An exposed isoleucine, offering both its hydrophobic side chain and its strand backbone, lies at the heart of this site on the PqqD family protein from Pseudomonas. The binder is a nanobody (VHH), numbered sequentially along its chain. All structures and binding effects described here, however plausible, come from computation and have not been measured.

Target sequence: MSETTYHCDGRVAISVEPREMRMSHWLYAPKVVDQQRQQVLLDLSDSLWDLIATADETPDSIELMLRKYPGDRGSVMVSVGLDSGELRIGERRVDAGQLLAALDSTLN

Starting nanobody: QVQLVETGGGLVQPGGSLRLSCTASGFTSSHSFMNWVRQAPGKGLEWLSGIAGFSGYRYYADSVKGRFTISRDNAKNTLYLQMNSLQPDDTAVYFCARGLAIGDVGLADYWGQGTQVTVSS

In silico complex, binder last:
């Protein structure tokens, strides 16, 4: 059953749909929606990238801390710019259609 | 302002139990990776347990697995550590901390003041 949390004063909805993985690990891969524009800003819901924290919420941005299942590596931070729709891993801009590949490339 | 406050420490006999609490303010702790870390007299920081934001998946150091249980109460914005079968070697200051500190406590960005646990006859 999906769970939705609200961020950035209600402008951003983050939906996670729990998927049970091995060893009773529940994977919470996120989908992020700008509710003002009714626009999906990123969608990792079919991926193995688990949302383990949010940080640095401003009126125009939010950071997602992600960790790839099975969780034996460090985290990756993705910055989401709300007005621009821009995604960043660190200082690197990433197009939404390339986000999963870019995230996977951080693992070596 | 982000703040973490630990309570529940004290003196306990070997074999005893304690439950520590960590109340968070200034942020939603269930959206963060939260940790318990301890520092025994004259020793460095030892990561004990963590709980992921959102899913609440729980992690334990081998040294405490089976004796300690991490949990949270989202309505109270509070993190817990249930400690059972305590031994003198568990004597330490216990901290809660925010951030993915598994393997590197230096990655935690906010720490509580700590609460003393003393296990002694």
């Amino acid at each position: 059953m999906s769970e939705t949390t609200y961020h950035c004063d209600g402008r951003v909805a983050i939906s996670v749909e729990p998927r049970e993985m091995r060893m009773s690990h529940w994977l919470y891969a996120p989908k992020v929606v700008d509710q003002q524009r009714q626009q999906v800003l990123l969608d990792l819901s079919d991926s193995l990238w688990d949302l383990i924290a949010t940080a640095d919420e401003t009126p125009d941005s939010i950071e997602l801390m992600l960790r790839k299942y099975p969780g034996d590596r460090g985290s990756v931070m993705v910055s989401v710019g709300l007005d621009s729709g821009e995604l960043r891993i660190g200082e690197r801009r990433v197009d939404a259609g390339q986000l999963l590949a870019a995230l996977d490339s951080t693992l070596n | 302002q982000v703040q973490l406050v630990e309570t529940g420490g004290g003196l306990v006999q070997p074999g005893g139990s304690l439950r520590l609490s960590c109340t968070a303010s200034g942020f939603t702790s269930s959206h963060s990776f939260m940790n318990w870390v301890r520092q025994a007299p004259g020793k460095g920081l030892e990561w004990l347990s963590g709980i992921a934001g959102f899913s609440g998946y729980r992690y334990y150091a081998d040294s405490v697995k089976g004796r300690f249980t991490i949990s949270r109460d989202n309505a109270k914005n509070t993190l817990y550590l249930q400690m059972n079968s305590l031994q003198p070697d568990d004597t330490a200051v216990y901290f809660c901390a925010r951030g993915l500190a598994i393997g590197d406590v230096g990655l935690a960005d906010y720490w509580g003041q700590g609460t003393q646990v003393t296990v002694s006859s």

At the start, CDR2 meets that isoleucine, target I52, through the side chain of A52 and a backbone hydrogen bond from G53. Binder F54 lies across target Y28 and L51 to T54, while binder S55 and Y57 rest on target Y28 and H25, respectively. In CDR1, H31 contacts target T5 and pairs with the backbone of target T54. In CDR3, L100 sits against target M65. Each step mutates the template, the best design so far, and is compared with it.

Y59L+L100F gives a poorer predicted binder. In the template, Y59 of CDR2 grazes target R67 and L100 contacts target M65. The variant cannot be placed reliably on the target, so its contacts are unknown and neither mutation can be blamed alone.

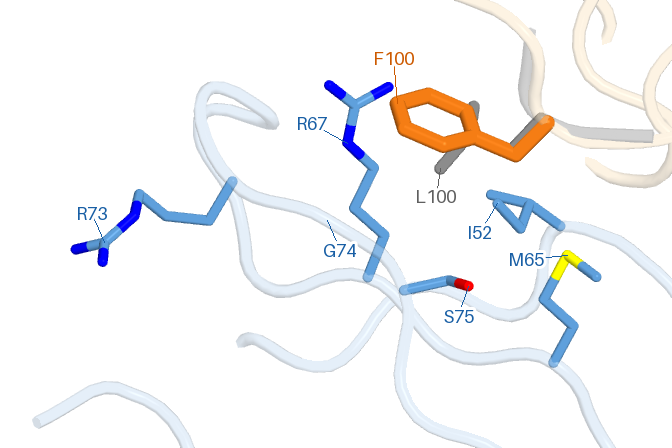
L100F is laid onto the earlier pose near target I52, M65 and R67, with the old side chain gray, the new one orange and target residues blue. Dashes in these pictures mark polar contacts in a single prediction; the discussion ignores those that don't recur across predictions.

L107S is a predicted gain and becomes the template. Neither side chain at this CDR3 position keeps a contact with the target, but binder F33 now meets target M65 and binder I102 meets target R67. The effect is probably indirect, perhaps through the way the loop settles.

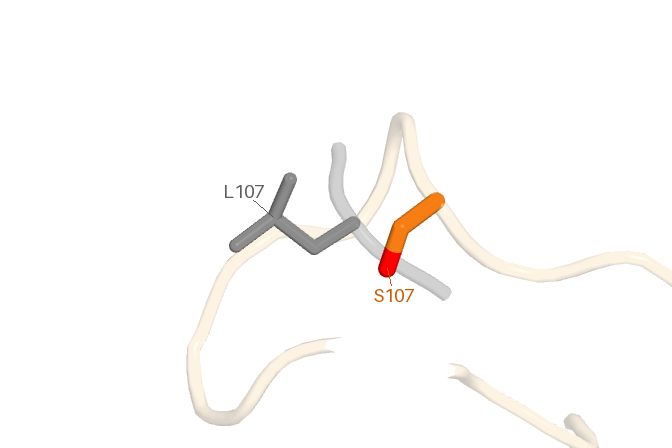
L107S is shown with no target residue close enough to draw.

G99L scores far above the template and is carried forward. Leucine, like glycine, only brushes target M65, but the neighbouring binder R98 gains a salt bridge to target D56 and contact with target A55. Replacing a flexible glycine may hold CDR3 in a shape that presents this arginine.

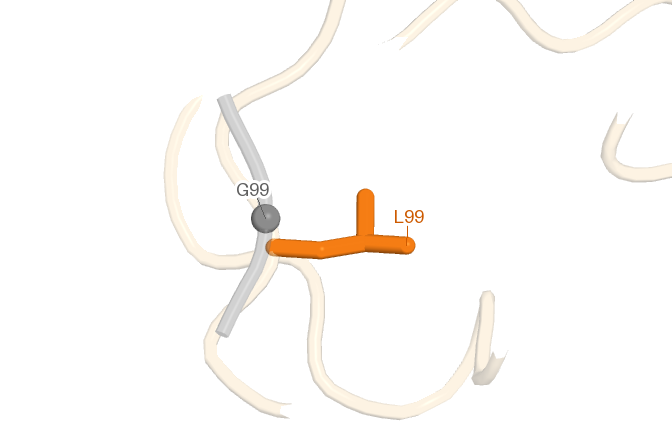
G99L is shown without target residues, none being near enough.

L100E is predicted to be harmful and is dropped. Binder L100 by now rests on target M77. Glutamate keeps that contact but brings its negative charge close to target D56 and E63, so repulsion is a likely cost.

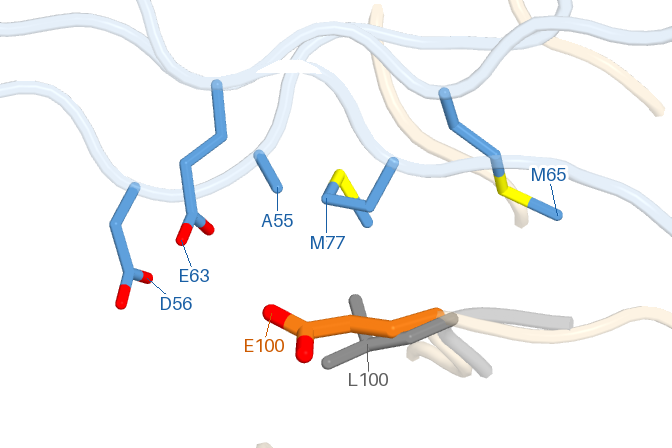
L100E appears with target D56, E63, M65 and M77.

F33L+A101W is a large predicted loss. In CDR1, F33 spans target I52 and M65, whereas leucine reaches only the methionine. In CDR3, A101 skims target M65 and S75, and tryptophan lies along target S75, V76 and M77. Meanwhile binder R98, L100 and I102 lose their packing on target A55, M77 and S75, respectively. The bulky indole may displace its neighbours, although its effect cannot be separated from that of F33L.

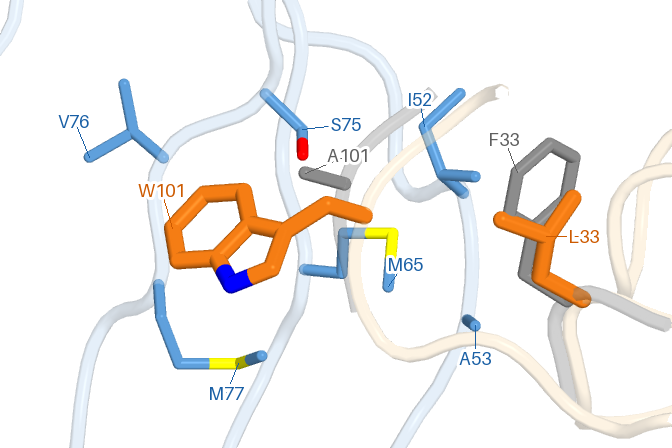
F33L+A101W is drawn with target I52, M65, S75, V76 and M77.

S29F is predicted to be tolerated, with no advantage, and the template stays. Neither serine nor phenylalanine engages the target steadily from this CDR1 position. Binder R98 loses its contact with target A55, apparently at little cost.

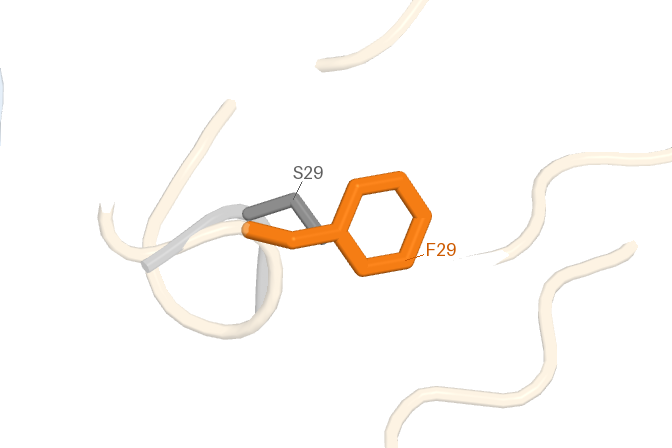
S29F is shown with no target residue within drawing range.

I102V scores about level with the template and is not kept. Isoleucine contacts target R67 and S75, and the shorter valine retains only the arginine. A branched hydrophobic side chain of either length appears adequate at this CDR3 position.

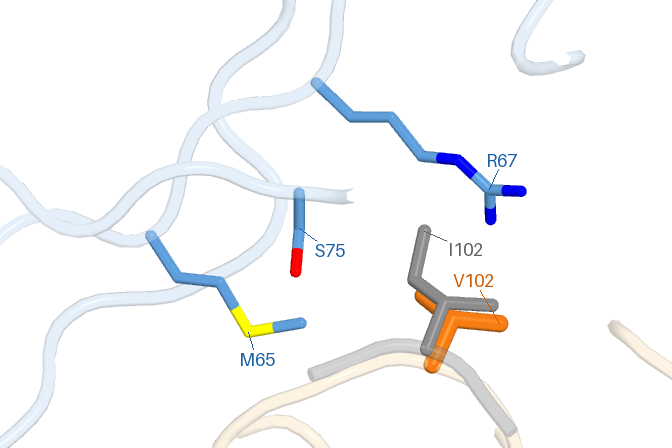
I102V appears beside target M65, R67 and S75.

Y57N+R58P is predicted to be advantageous, and both mutations enter the template. Where tyrosine simply leans on target H25, asparagine keeps the contact and hydrogen-bonds to both that histidine and the backbone of target W26. Binder position 58 has no lasting target contact before or after. Elsewhere, binder I102 picks up target I52, and binder R98 leaves target A55. The small amide seems well matched to this polar edge, but proline may also help by stiffening CDR2, and the step does not separate the two.

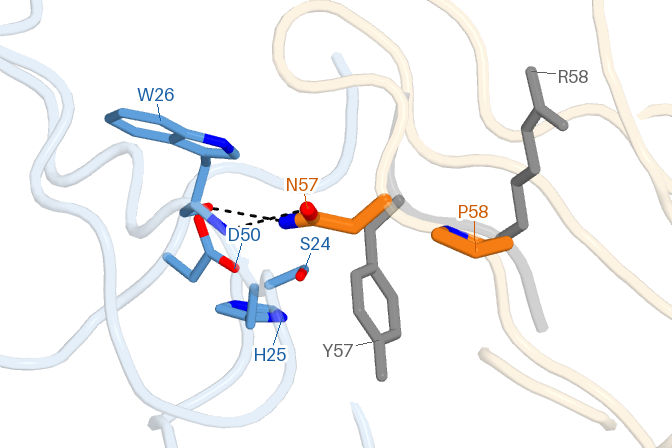
Y57N+R58P is drawn with target S24, H25, W26 and D50.

A52Q is predicted to be harmless but no better, so alanine remains. Glutamine preserves the contact with target I52 and adds hydrogen bonds to target D50 and the backbone of target L51, while binder I102 loses its backbone hydrogen bond to target S75. The new bonds may only repay that loss and the cost of taking an amide out of water.

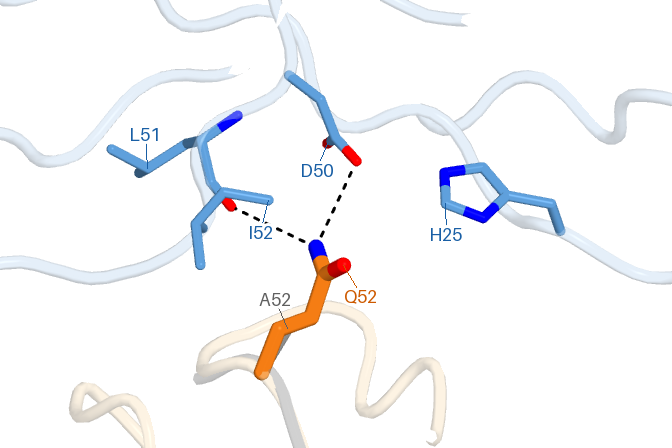
A52Q is shown among target H25, D50, L51 and I52.

S55G scores below the template. Serine sits against target Y28, which glycine hardly reaches. The adjacent binder F54 also loses contact with target H7 and Y28, although binder Y59 gains target I52. A more flexible backbone may leave the phenylalanine less well seated.

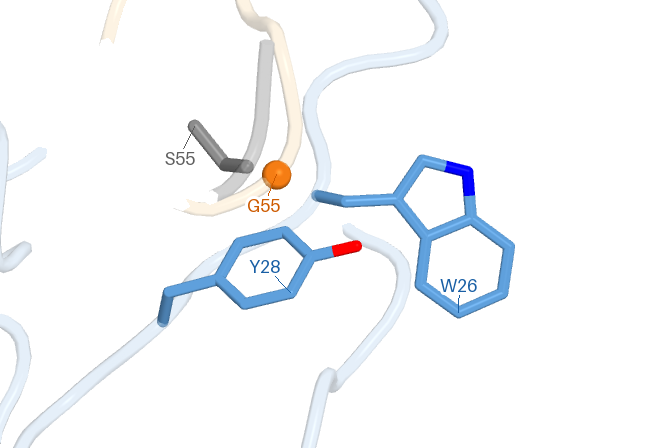
S55G appears with target W26 and Y28.

H31G makes a much poorer predicted binder. The backbone hydrogen bond to target T54 survives, but the packing of the histidine ring against target T5 and H7 is gone. This suggests that the side chain contributes substantially, though the added freedom of glycine could also matter.

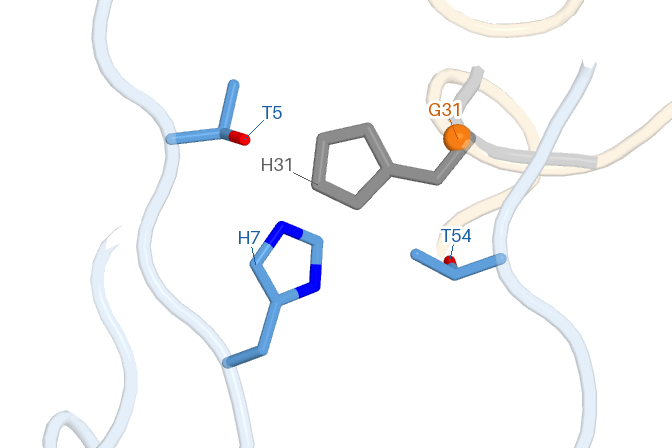
H31G is drawn beside target T5, H7 and T54.

S32Q is a predicted loss. Serine makes only glancing contact with target A53 and T54, and glutamine forms a hydrogen bond to the threonine. However, binder I102 loses both its contact with target I52 and its backbone bond to target S75. The new bond in CDR1 may be worth less than what CDR3 gives up.

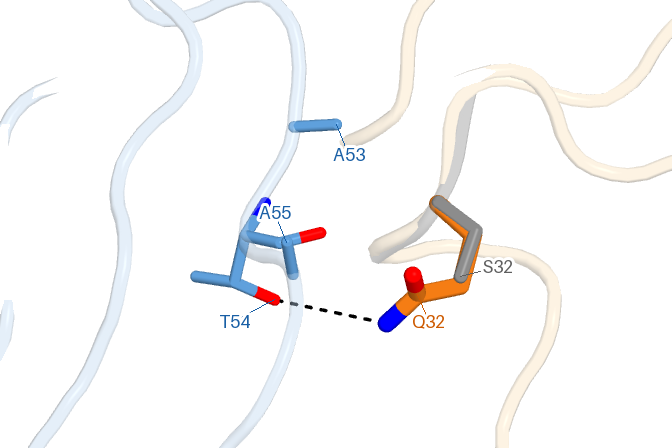
S32Q is shown with target A53, T54 and A55.

S55D+R98G is predicted to be severely damaging. In the template, S55 contacts target Y28 and R98 pairs with target D56, but the variant has no dependable bound model. Glycine cannot form the salt bridge, and aspartate may be unwelcome beside an aromatic ring. Either mutation or both could be responsible.

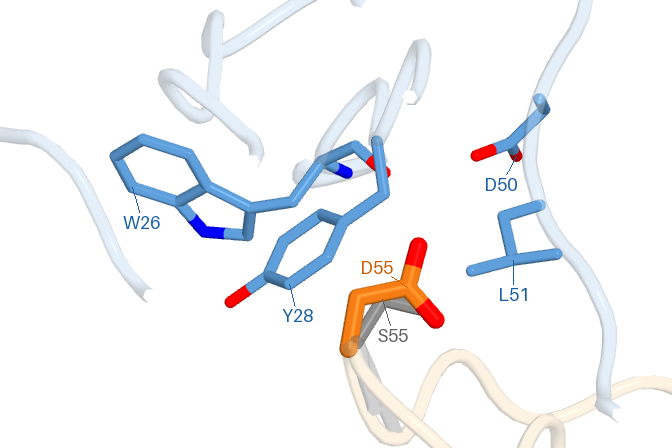
S55D is superimposed on the earlier pose, with target W26, Y28, D50 and L51.

L100D scores below the template. The packing of leucine on target M77 gives way to marginal contacts with target A55, M65, S75 and M77, and binder I102 slips off target I52. A short, charged side chain seems a poor partner for this methionine-lined patch.

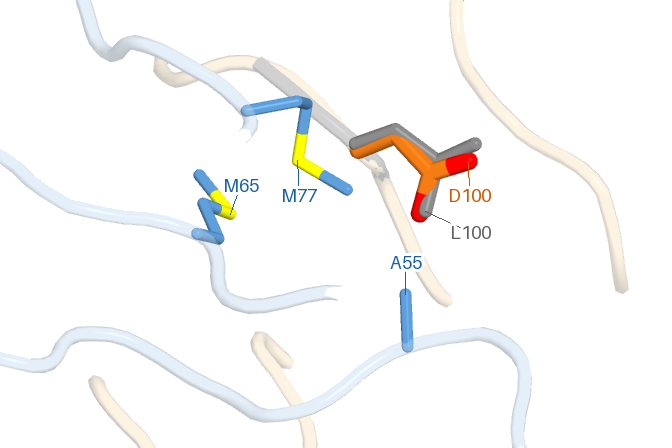
L100D appears near target A55, M65 and M77.

L100A is a poorer predicted binder as well. Alanine scarcely reaches target M65, S75 and M77, and binder I102 loses its contact with target I52 and its backbone bond to target S75. Since alanine is uncharged, repulsion cannot explain every loss at this position. The three single mutations together point to a need for nonpolar bulk.

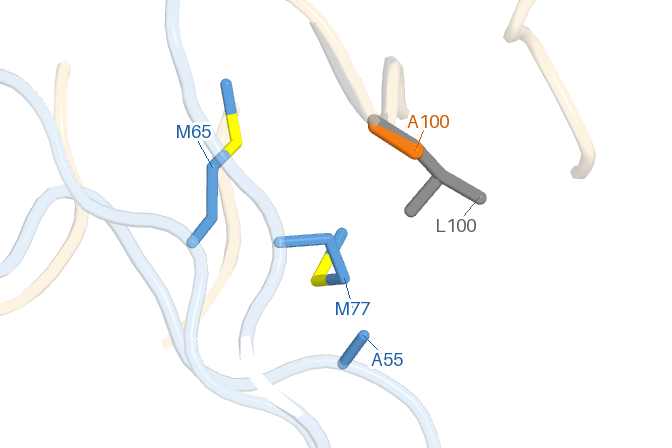
L100A is drawn with target A55, M65 and M77.

R98M scores far below the template. Methionine keeps a long side chain but lacks the positive charge that pairs with target D56, and the variant finds no reliable placement on the target. Because this mutation stands alone, it implicates the arginine directly, most plausibly through the salt bridge.

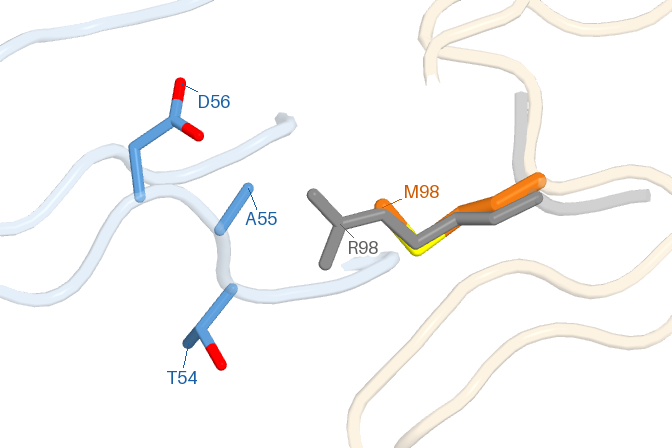
R98M is shown beside target T54, A55 and D56.

S30R+F54Y is predicted to be very harmful. Binder position 30, previously without a steady contact, gains a salt bridge to target E3. Tyrosine keeps most of the phenylalanine's packing, except on target H7, and hydrogen-bonds to target T5 and H7. Binder S55 gains target W26, while binder I102 loses target I52. These contacts do not readily explain so large a drop. Burying a hydroxyl may be costly, but neither mutation is tested alone.

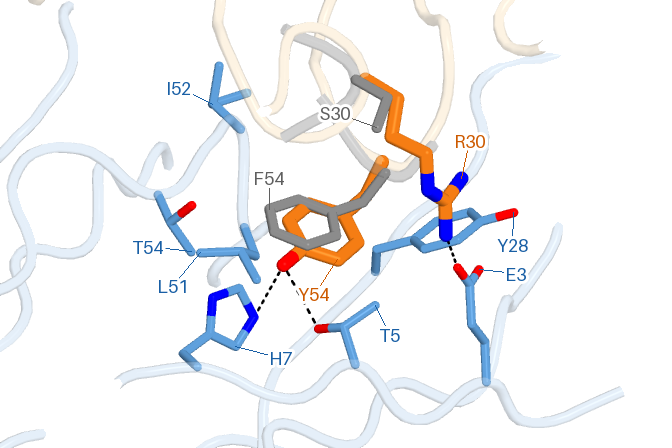
S30R+F54Y appears with target E3, T5, H7, Y28 and L51.

F54M+Y59D is a predicted loss, and the template is retained. Phenylalanine touches target T5, H7, Y28, L51, A53 and T54, of which methionine keeps only Y28 and L51. At binder position 59, packing on target R67 becomes a salt bridge, and binder I102 gains target M65. Losing the broad ring may outweigh these additions, although the aspartate could carry a cost of its own.

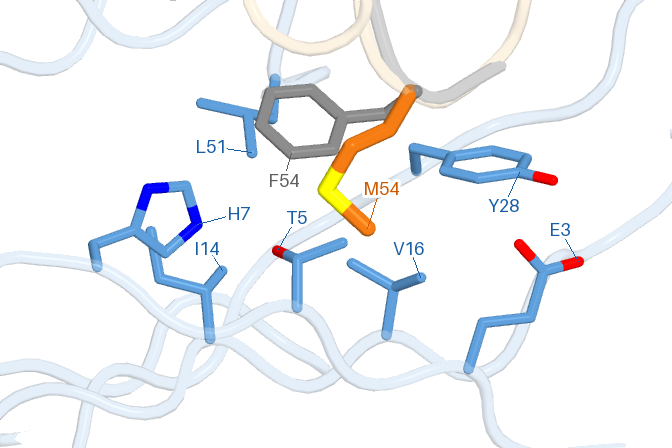
F54M is drawn among target T5, H7, Y28 and L51.

The best design in the series carries Y57N+R58P+G99L+L107S. It is a far better predicted binder than the start, and its interface is modelled with confidence.

Final nanobody: QVQLVETGGGLVQPGGSLRLSCTASGFTSSHSFMNWVRQAPGKGLEWLSGIAGFSGNPYYADSVKGRFTISRDNAKNTLYLQMNSLQPDDTAVYFCARLLAIGDVGSADYWGQGTQVTVSS

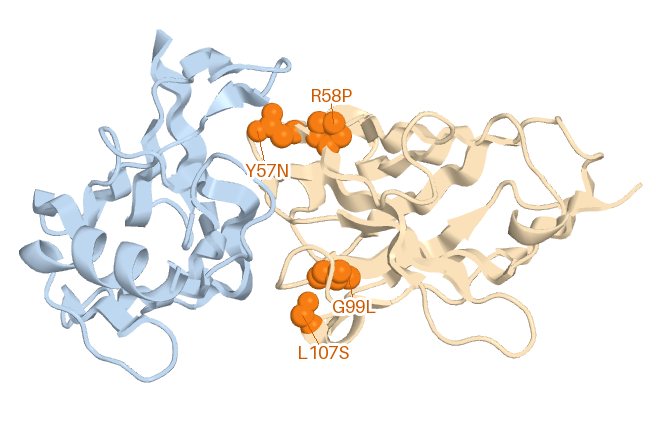
The whole final complex shows the target in pale blue and the binder in pale orange, with side chains that differ from the start as orange spheres.

Against this target, the predictions favor a binder that holds the exposed strand through backbone hydrogen bonds, from binder G53 to target I52 and from binder H31 to target T54, and covers the surrounding surface with rings. Binder H31 lies on target T5 and H7, binder F54 fills the patch around target Y28 and L51, and binder F33 bridges target I52 and M65. The evidence is most direct for H31, since the two phenylalanines change only alongside other mutations. Serine at binder position 55 appears to support F54, and asparagine at 57, introduced together with proline at 58, supplies hydrogen bonds to target H25 and W26.

In CDR3, the predictions favor arginine at 98 opposite target D56, a leucine-sized nonpolar side chain at 100 against target M77, and isoleucine or valine at 102 against target R67. Leucine at 99 and serine at 107 are preferred despite making little or no contact, probably because they shape the loop. Binder D109 remains close to the like charge of target D56, and no step tests it.

The changes to avoid are removing the charge at binder position 98, placing an acid or alanine at 100, and reducing 31 or 55 to glycine. Added hydrogen bonds and salt bridges are no assurance of a predicted gain: the variants that add them at binder positions 30, 32, 52, 54 or 59 all give up existing contacts, and none scores clearly above its template.